Antibody Fv variants against a DUF1364 domain-containing protein

Target, a DUF1364 domain-containing protein: MSHYRNEKLRRAVASLPCQAEDCGIEGQTQASHSNQLRDGKGMGIKAHDYRLAALCVACHQQIDQGRDLSRSERQERWDEAHRRTIGLLFERGLVVVK

Starting Fv, numbered sequentially along each chain: VH: QVQLQESGPGLVKPSETLSLTCTVSGFSVSTYSSHWVRQAPGKGLEWLGVILFAGQTSYNTPFTSRLTISVDTSKNQFSLKLSSVTAADTAVYYCARIKNWSFDHWGQGTLVTVSS VL: EIVLTQSPDFQSVTPKEKVTITCRASQSVFDDLHWYQQKPDQSPKLLIKHASTLLSGIPSRFSGSGSGTDFTLTINSLEAEDAATYYCQQGNRLPSTFGQGTKLEIK

Computed backbone of the complex, before any changes:
């Protein structure tokens, strides 16, 4: 089983504003991978590059390690940020279907 | 049980600063963004602004020079200050929580009247 | 800024009739369009989130549809208690914006 890896896609995601709820900060986003096993996450192995969310450092840390958030709440926030990231990639023409 | 409650003076003189506090229970202001919305008598809802857990703020364009939103995590409260008020700022002020990009919980609202 | 335009502004309706309220966004908001009911002297109440997801405890006569820029709230058999003002709201991007409201009255 091979993981999907695409550096251009990671850079495109990192160029977007933070997709966390109410954030929108520009110029400081990372391409945040899913932490879900069904997305290819494993021990020492990052998820597939088609499961990315554009998140700034602060929002990324809150979703990954937030003290006051349950695992379910962190996953929900990441999933929604991912959905928005995908939409924005297509809307801005950073991803197209050939 | 999620609850939000606005508090502050109901009467403010023109040119002075309107100041309100929202006291929150059932969730932490450090884990959800904190919003203010107002409604002038007989008018629609108007979003004022938000403060995030890390202190970032975003204000609706008409209010950028007059509005300050702040948070006190130790008291689980957030506050609104609107400077240089006029009669046009008379409204019911709501604090609200967003979850999944919709306002799922609102305070009762507090009427603030701007009058001499 | 994303402008939301509701139609109609006001409607007087006979009980048990079907009511349709529309909301048009000036730019795509995908499914981040939410509907609220506000009765006199009360806070807004979330009815429908993400265009079509009905909140727990909201009567099934309420439904929502649409995506992108055109959205609809439907009340399939109006009850007297549904007399209120209805607002759409987009959460896709800041500033968060509301439609101007649709007031429903009972004939």
């Amino acid at each position: 089983m091979s993981h999907y890896r695409n550096e251009k896609l990671r850079r495109a995601v990192a160029s977007l504003p933070c997709q966390a709820e109410d954030c929108g900060i520009e110029g400081q986003t990372q391409a945040s991978h899913s932490n879900q096993l069904r997305d290819g996450k494993g021990m020492g192995i990052k998820a597939h590059d088609y499961r990315l969310a554009a998140l700034c450092v602060a929002c990324h840390q809150q979703i990954d390690q937030g003290r006051d958030l349950s695992r379910s709440e962190r996953q929900e926030r990441w999933d929604e940020a991912h959905r928005r990231t995908i939409g924005l990639l297509f809307e801005r023409g950073l991803v197209v279907v050939k | 049980q999620v609850q939000l409650q606005e508090s502050g003076p109901g009467l403010v003189k023109p040119s002075e600063t309107l100041s309100l506090t929202c006291t929150v229970s059932g969730f932490s202001v450090s884990t959800y963004s904190s919003h203010w919305v107002r409604q002038a008598p007989g008018k629609g809802l108007e979003w004022l602004g938000v403060i995030l857990f890390a202190g970032q703020t975003s204000y609706n364009t008409p209010f950028t020079s007059r509005l300050t939103i702040s948070v006190d995590t130790s008291k689980n409260q957030f506050s609104l200050k609107l400077s240089s008020v006029t009669a046009a700022d008379t409204a019911v002020y709501y604090c609200a929580r967003i979850k999944n990009w919709s306002f799922d919980h609102w305070g009762q609202g507090t009427l603030v009247t701007v009058s001499s | 800024e994303i402008v939301l335009t509701q139609s109609p502004d006001f409607q007087s309706v006979t009980p048990k009739e079907k009511v349709t309220i529309t909301c048009r966004a000036s730019q795509s908001v995908f499914d981040d369009l939410h509907w609220y009911q506000q009765k006199p002297d009360q806070s807004p109440k979330l009815l429908i989130k993400h265009a079509s997801t009905l909140l727990s405890g909201i009567p099934s006569r309420f439904s929502g549809s649409g995506s992108g820029t055109d959205f609809t709230l439907t009340i399939n058999s109006l009850e007297a208690e549904d007399a209120a003002t209805y607002y759409c709201q987009q959460g896709n991007r800041l500033p968060s914006t509301f439609g101007q409201g649709t007031k429903l009255e009972i004939k």

All structures and binding effects described here are predicted by computation, and none is measured.

Trial 1 makes VH Trp101Gln in CDR-H3, which our calculations indicate disfavors complex formation. The tryptophan lies against target Glu21, Glu80 and Arg84, and its backbone hydrogen-bonds to Glu21. The variant has no reliable pose, perhaps because glutamine cannot replace that broad ring surface. The starting design remains the template.

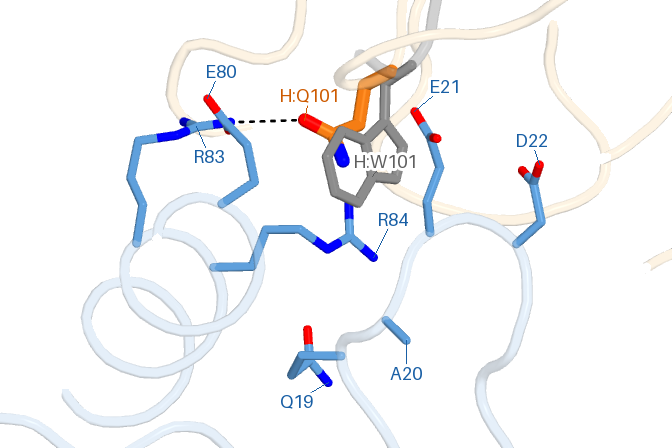
VH Trp101Gln, with the old side chain gray, the new one orange, and target residues including Glu21, Glu80 and Arg84 blue. In every panel, a dashed line is a polar contact in that particular model; the text goes by what most predictions agree on, which may be fewer bonds.

In trial 2, for the VH Ile98Ser variant in CDR-H3, the predicted strength of binding shrinks sharply. Isoleucine rests against target Glu21, while the serine variant cannot be placed with confidence. The smaller side chain may leave the loop poorly supported.

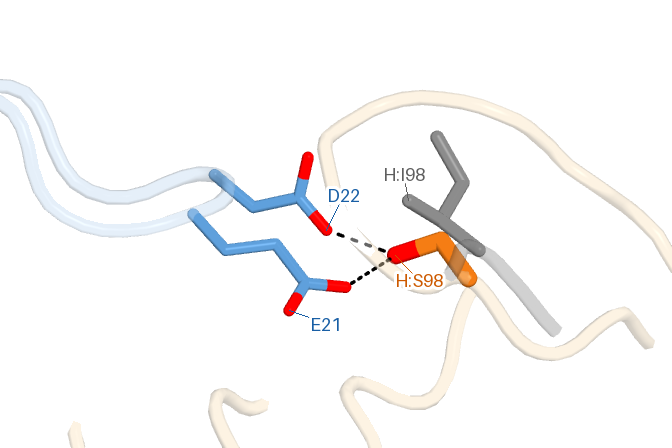
VH Ile98Ser beside target Glu21 and Asp22.

Trial 3 pairs VH Val50Arg and Phe53His in CDR-H2. If both are made, the Fv is predicted to bind better. Where valine only touched target Asp22, arginine forms a salt bridge with it and hydrogen-bonds to the Asp22 and Cys23 backbone. Histidine keeps the ring contacts with target Ala58, Cys59 and Gln62 and adds a hydrogen bond to Gln62. Either mutation could contribute, and both enter the template.

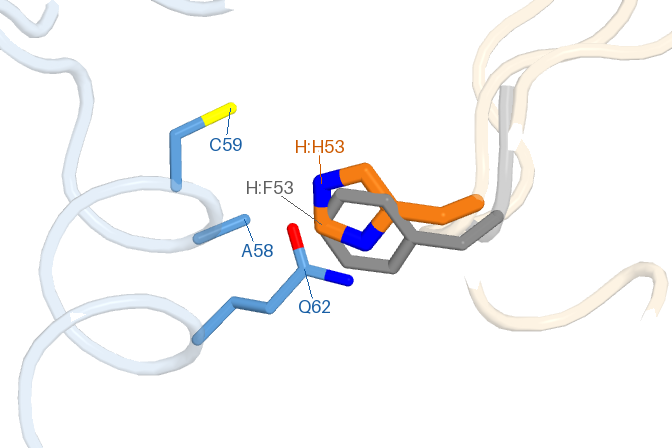
VH Phe53His with target Ala58, Cys59 and Gln62.

Trial 4 makes VH Leu52Asn in CDR-H2, which is calculated to be roughly neutral toward complex formation. Leucine's packing against target Cys23 and Ile25 gives way to a hydrogen bond with the Asp22 backbone. The two similarly sized side chains appear to trade about evenly, and the template keeps leucine.

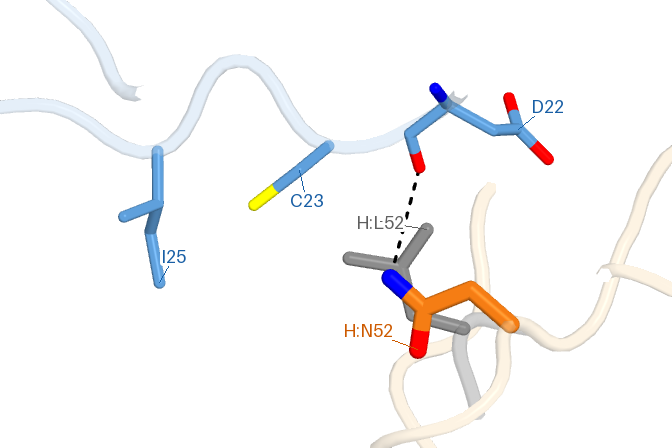
VH Leu52Asn near target Asp22, Cys23 and Ile25.

In trial 5, for the VH Arg50Val reversion, computed binding weakens. Valine only grazes target Asp22, without the salt bridge or the hydrogen bonds to the target backbone. Since VH His53 is still present, this isolates a benefit of arginine in the current template, where it stays.

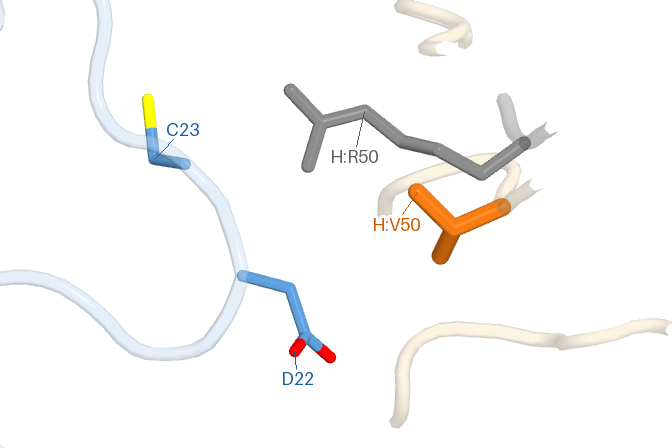
VH Arg50Val beside target Asp22 and Cys23.

Trial 6 returns to VH Ile98Ser. If it is made in this template, the Fv is expected to bind far worse. Isoleucine now leans on target Asp22, and serine again yields no dependable pose, so the CDR-H2 mutations do not make up for it.

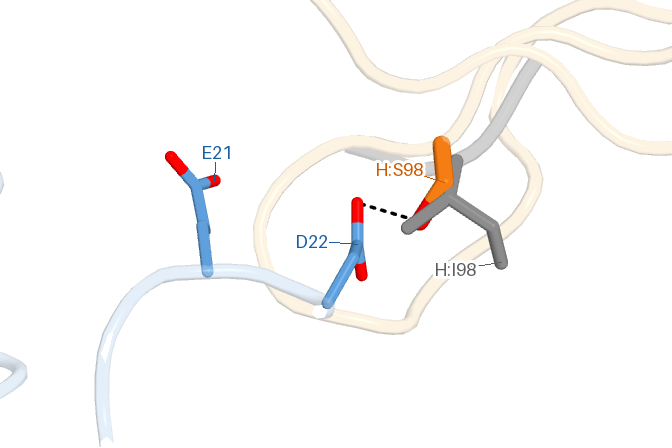
VH Ile98Ser with target Glu21 and Asp22.

Trial 7 makes VH Leu52Phe, and our calculations indicate that it disfavors the complex. Leucine fits against target Cys23 and Ile25, whereas the variant's placement is uncertain. As asparagine is tolerated here, the ring's bulk is a likely cause.

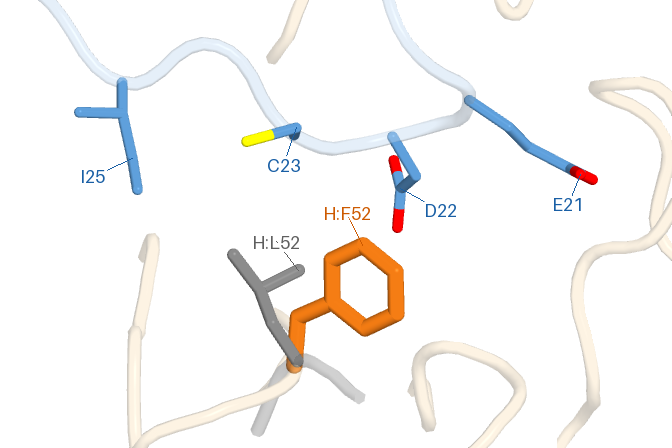
VH Leu52Phe near target Glu21, Asp22, Cys23 and Ile25.

In trial 8, for the VH Trp101Glu variant, modelled binding strength falls steeply. Tryptophan covers target Ala20, Glu21, Glu80 and Arg84, and no trustworthy pose emerges without it. Glutamate probably compounds the loss of the ring by bringing negative charge near the target's glutamates.

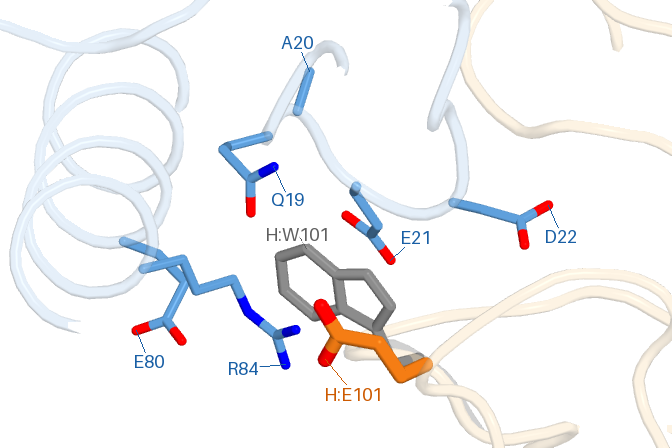
VH Trp101Glu laid onto the template's pose, with target Ala20, Glu21, Glu80 and Arg84.

Trial 9 combines VH Arg50Pro and Ala54Gly in CDR-H2. With both, the Fv is predicted to bind much worse. Arginine pairs with target Asp22 and alanine just brushes target Ala58, but the variant's contacts cannot be assigned reliably. Proline removes a charge and constrains the backbone, while glycine loosens it; their shares in the loss are unresolved.

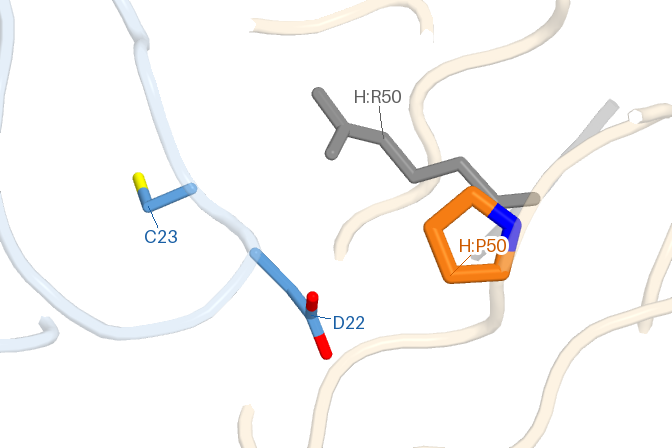
VH Arg50Pro beside target Asp22 and Cys23.

Trial 10 makes VL Ser96Arg in CDR-L3, which our calculations indicate favors complex formation. Serine has no consistent contact with the target. Arginine reaches target Asp22, forming a salt bridge with its carboxylate and a hydrogen bond with its backbone. A long, positive side chain seems well suited to this acidic loop, and the mutation joins the template.

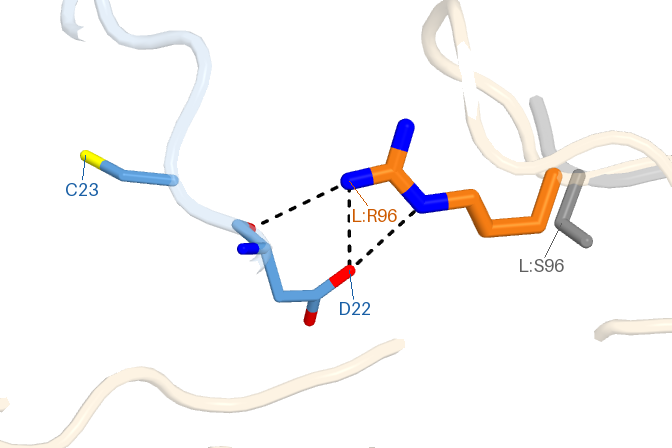
VL Ser96Arg with target Asp22 and Cys23.

In trial 11, for the VL Phe30Lys variant in CDR-L1, the predicted strength of binding grows. Phenylalanine lies against Glu91 on a target helix, and lysine turns that contact into a salt bridge. An amine is plausibly a better partner for the carboxylate than a nonpolar ring. Lysine is carried forward.

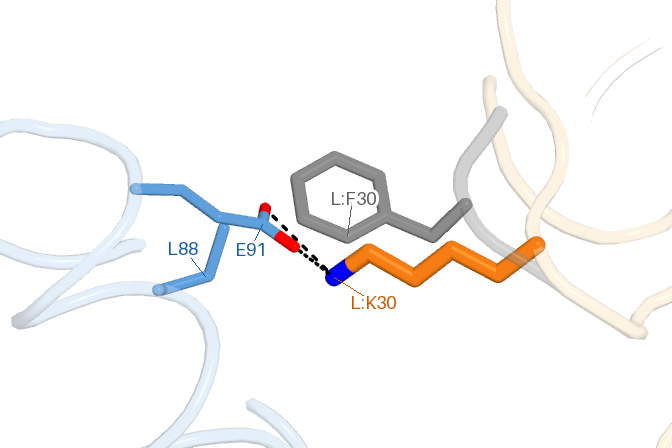
VL Phe30Lys near target Leu88 and Glu91.

Trial 12 combines VH Arg50Val and Ile98Thr. If both are made, the Fv is expected to bind better. Valine gives up arginine's bonds to target Asp22 and Cys23. Threonine replaces isoleucine's packing with hydrogen bonds to target Glu21 and Asp22, and VL Arg96 gains a salt bridge to target Glu21. VL Arg96 may have made the VH arginine dispensable, and threonine, unlike serine, offers a hydroxyl while keeping isoleucine's branched shape. The effects are not separated, and both mutations enter the template.

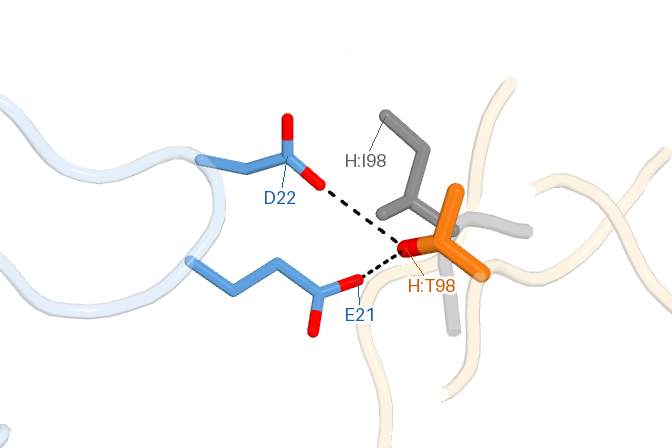
VH Ile98Thr beside target Glu21 and Asp22.

Trial 13 makes VH His35Lys in CDR-H1 together with VH Thr98Lys, a pair calculated to strongly disfavor the complex. Hydrogen bonds become salt bridges, from VH Lys35 to target Asp22 and from VH Lys98 to target Glu21 and Asp22. However, VL Arg96 loses its bridge to target Glu21, and VH Ser33 its contact with target Asp22. Crowding and partly burying so much positive charge may cost more than the bridges return.

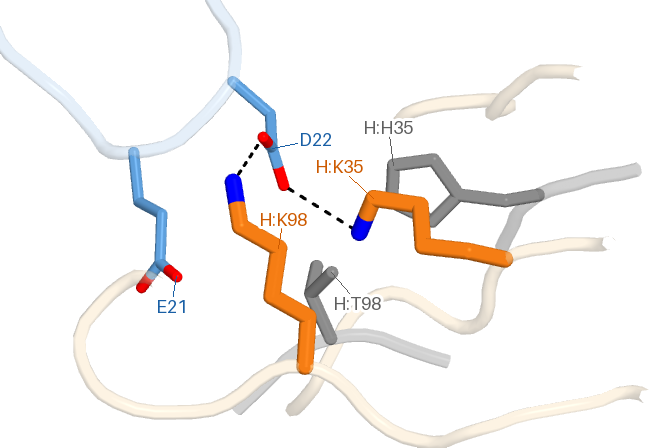
VH His35Lys and Thr98Lys with target Glu21 and Asp22.

In trial 14, for the variant with VH Val50Ala and VL Arg96Gly, computed binding strength drops sharply. Neither new residue keeps in contact with the target, the arginine's bridges to target Glu21 and Asp22 vanish, and the Fv shifts position. Losing arginine is the likelier cause, given how little valine touched, but it is not tested alone here.

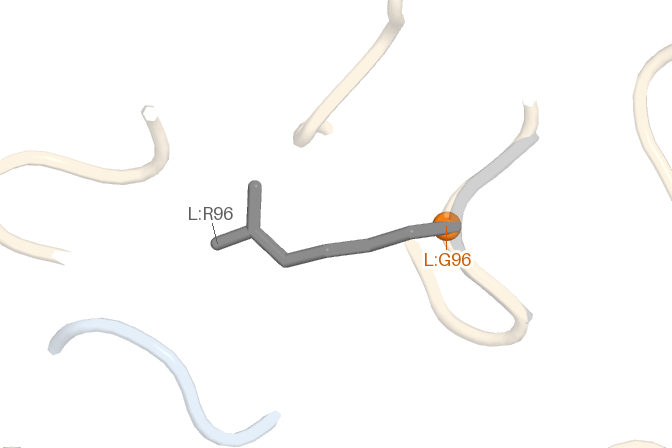
VL Arg96Gly, with the template laid onto the variant's pose and no target residue near enough to draw.

Trial 15 is VH Val50Tyr. If it is made, the Fv is predicted to bind far worse. Valine hardly reaches target Asp22, whereas tyrosine hydrogen-bonds to the target Cys23 backbone. Meanwhile VL Leu94 loses contact with target Asp22 and VL Arg96 loses its bridge to target Glu21, suggesting that the ring displaces more useful neighbors.

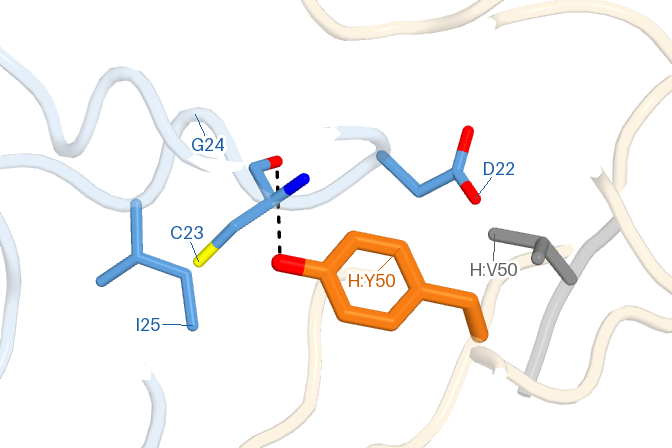
VH Val50Tyr near target Asp22, Cys23, Gly24 and Ile25.

Trial 16 makes VH Ser28Arg in CDR-H1 and VH Ser102Arg in CDR-H3, and our calculations indicate that they disfavor complex formation. The serines only skim target Asp68 and Glu21, respectively. VH Arg28 settles against target Asp68 and VH Arg102 stays marginal, with neither forming a salt bridge. Contacts are gained elsewhere too, so the interface changes do not explain the decline.

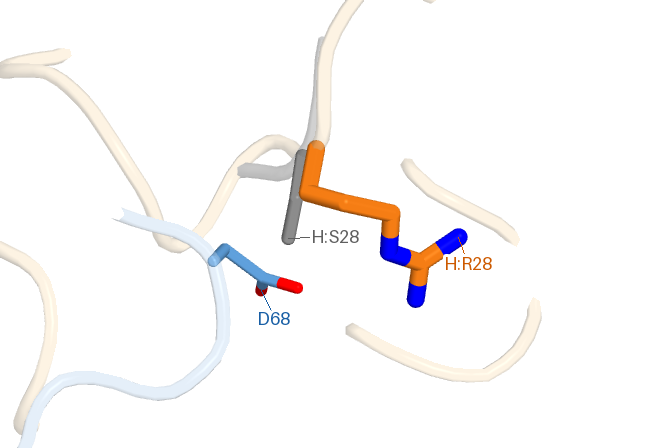
VH Ser28Arg beside target Asp68.

In trial 17, for the VH Asn100Pro variant in CDR-H3, modelled binding weakens greatly. Asparagine scarcely meets target Glu21, while proline presses against Glu21 and Arg77. Yet VH Ser33 and His35 lose their contacts with target Asp22, VH Ser30 loses its hydrogen bond to target Gln62, and VL Asp32 approaches the like-charged target Glu80. Proline may reshape the loop and disturb how the Fv sits.

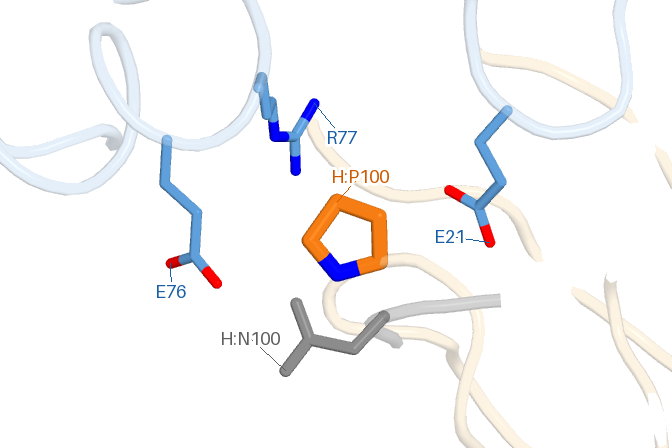
VH Asn100Pro with target Glu21, Glu76 and Arg77.

Trial 18 repeats VH Leu52Phe. If it is made in the present template, the Fv is expected to bind much worse. Both side chains contact target Asp22 and Cys23, but with phenylalanine the links from VH Thr31 to target Gln62, VL Leu94 to target Asp22 and VL Arg96 to target Glu21 disappear. Excess bulk is again a plausible reason.

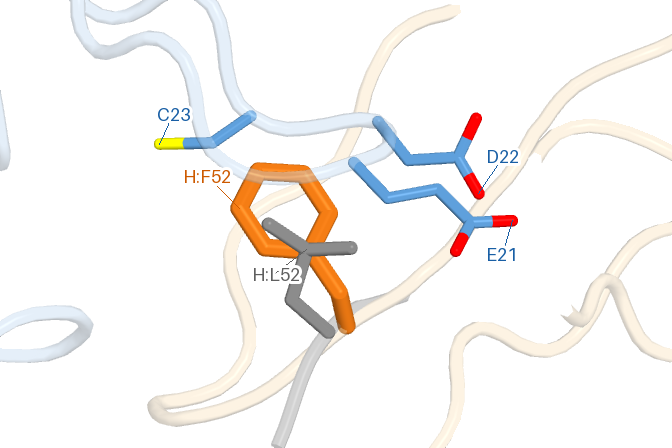
VH Leu52Phe beside target Glu21, Asp22 and Cys23.

The best design overall is the template from trial 12, which is predicted to bind far better than the start and has a confidently modelled interface. It carries VH Phe53His and Ile98Thr with VL Phe30Lys and Ser96Arg.

Final Fv: VH: QVQLQESGPGLVKPSETLSLTCTVSGFSVSTYSSHWVRQAPGKGLEWLGVILHAGQTSYNTPFTSRLTISVDTSKNQFSLKLSSVTAADTAVYYCARTKNWSFDHWGQGTLVTVSS VL: EIVLTQSPDFQSVTPKEKVTITCRASQSVKDDLHWYQQKPDQSPKLLIKHASTLLSGIPSRFSGSGSGTDFTLTINSLEAEDAATYYCQQGNRLPRTFGQGTKLEIK

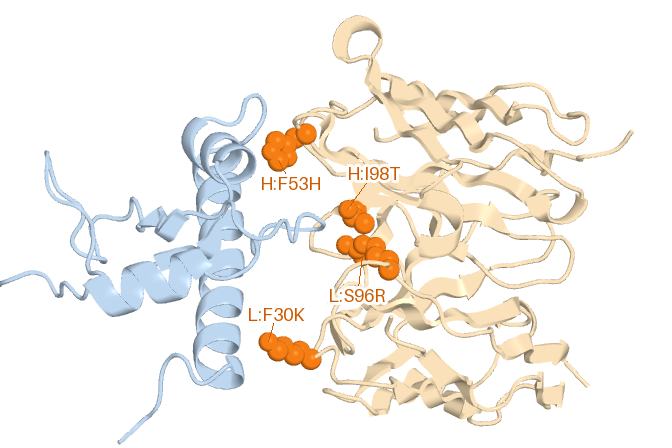
The whole final complex, with the target pale blue, the Fv pale orange and the side chains that differ from the start as orange spheres.

The predictions favor a binder built around the target's acidic Glu21 and Asp22. VL Arg96 supplies the opposite charge, VH His35 and Thr98 supply hydrogen bonds, and VH Ser33, VH Leu52 and VL Leu94 pack around them. VH position 98 appears to need a branched side chain, threonine or isoleucine, and VH position 52 a medium one, leucine or asparagine. Arginine helps at VH position 50 when VL Arg96 is absent, but valine serves alongside VL Arg96 and VH Thr98.

Toward the target helices, the predictions favor the large ring of VH Trp101 against target Glu80 and Arg84, and lysine at VL position 30 opposite target Glu91. The best design also pairs VL Asp32 with target Arg84 and VH His53 with target Gln62, though neither contribution is isolated.

The changes to avoid, according to the predictions, are glutamine or glutamate at VH position 101, serine at VH position 98, and aromatic bulk at VH positions 50 and 52. Variants with proline in CDR-H2 or CDR-H3 also fare poorly, as do those with lysines at VH positions 35 and 98 or arginines at VH positions 28 and 102. Positive charge appears to help only where it reaches a target carboxylate without displacing the contacts around it.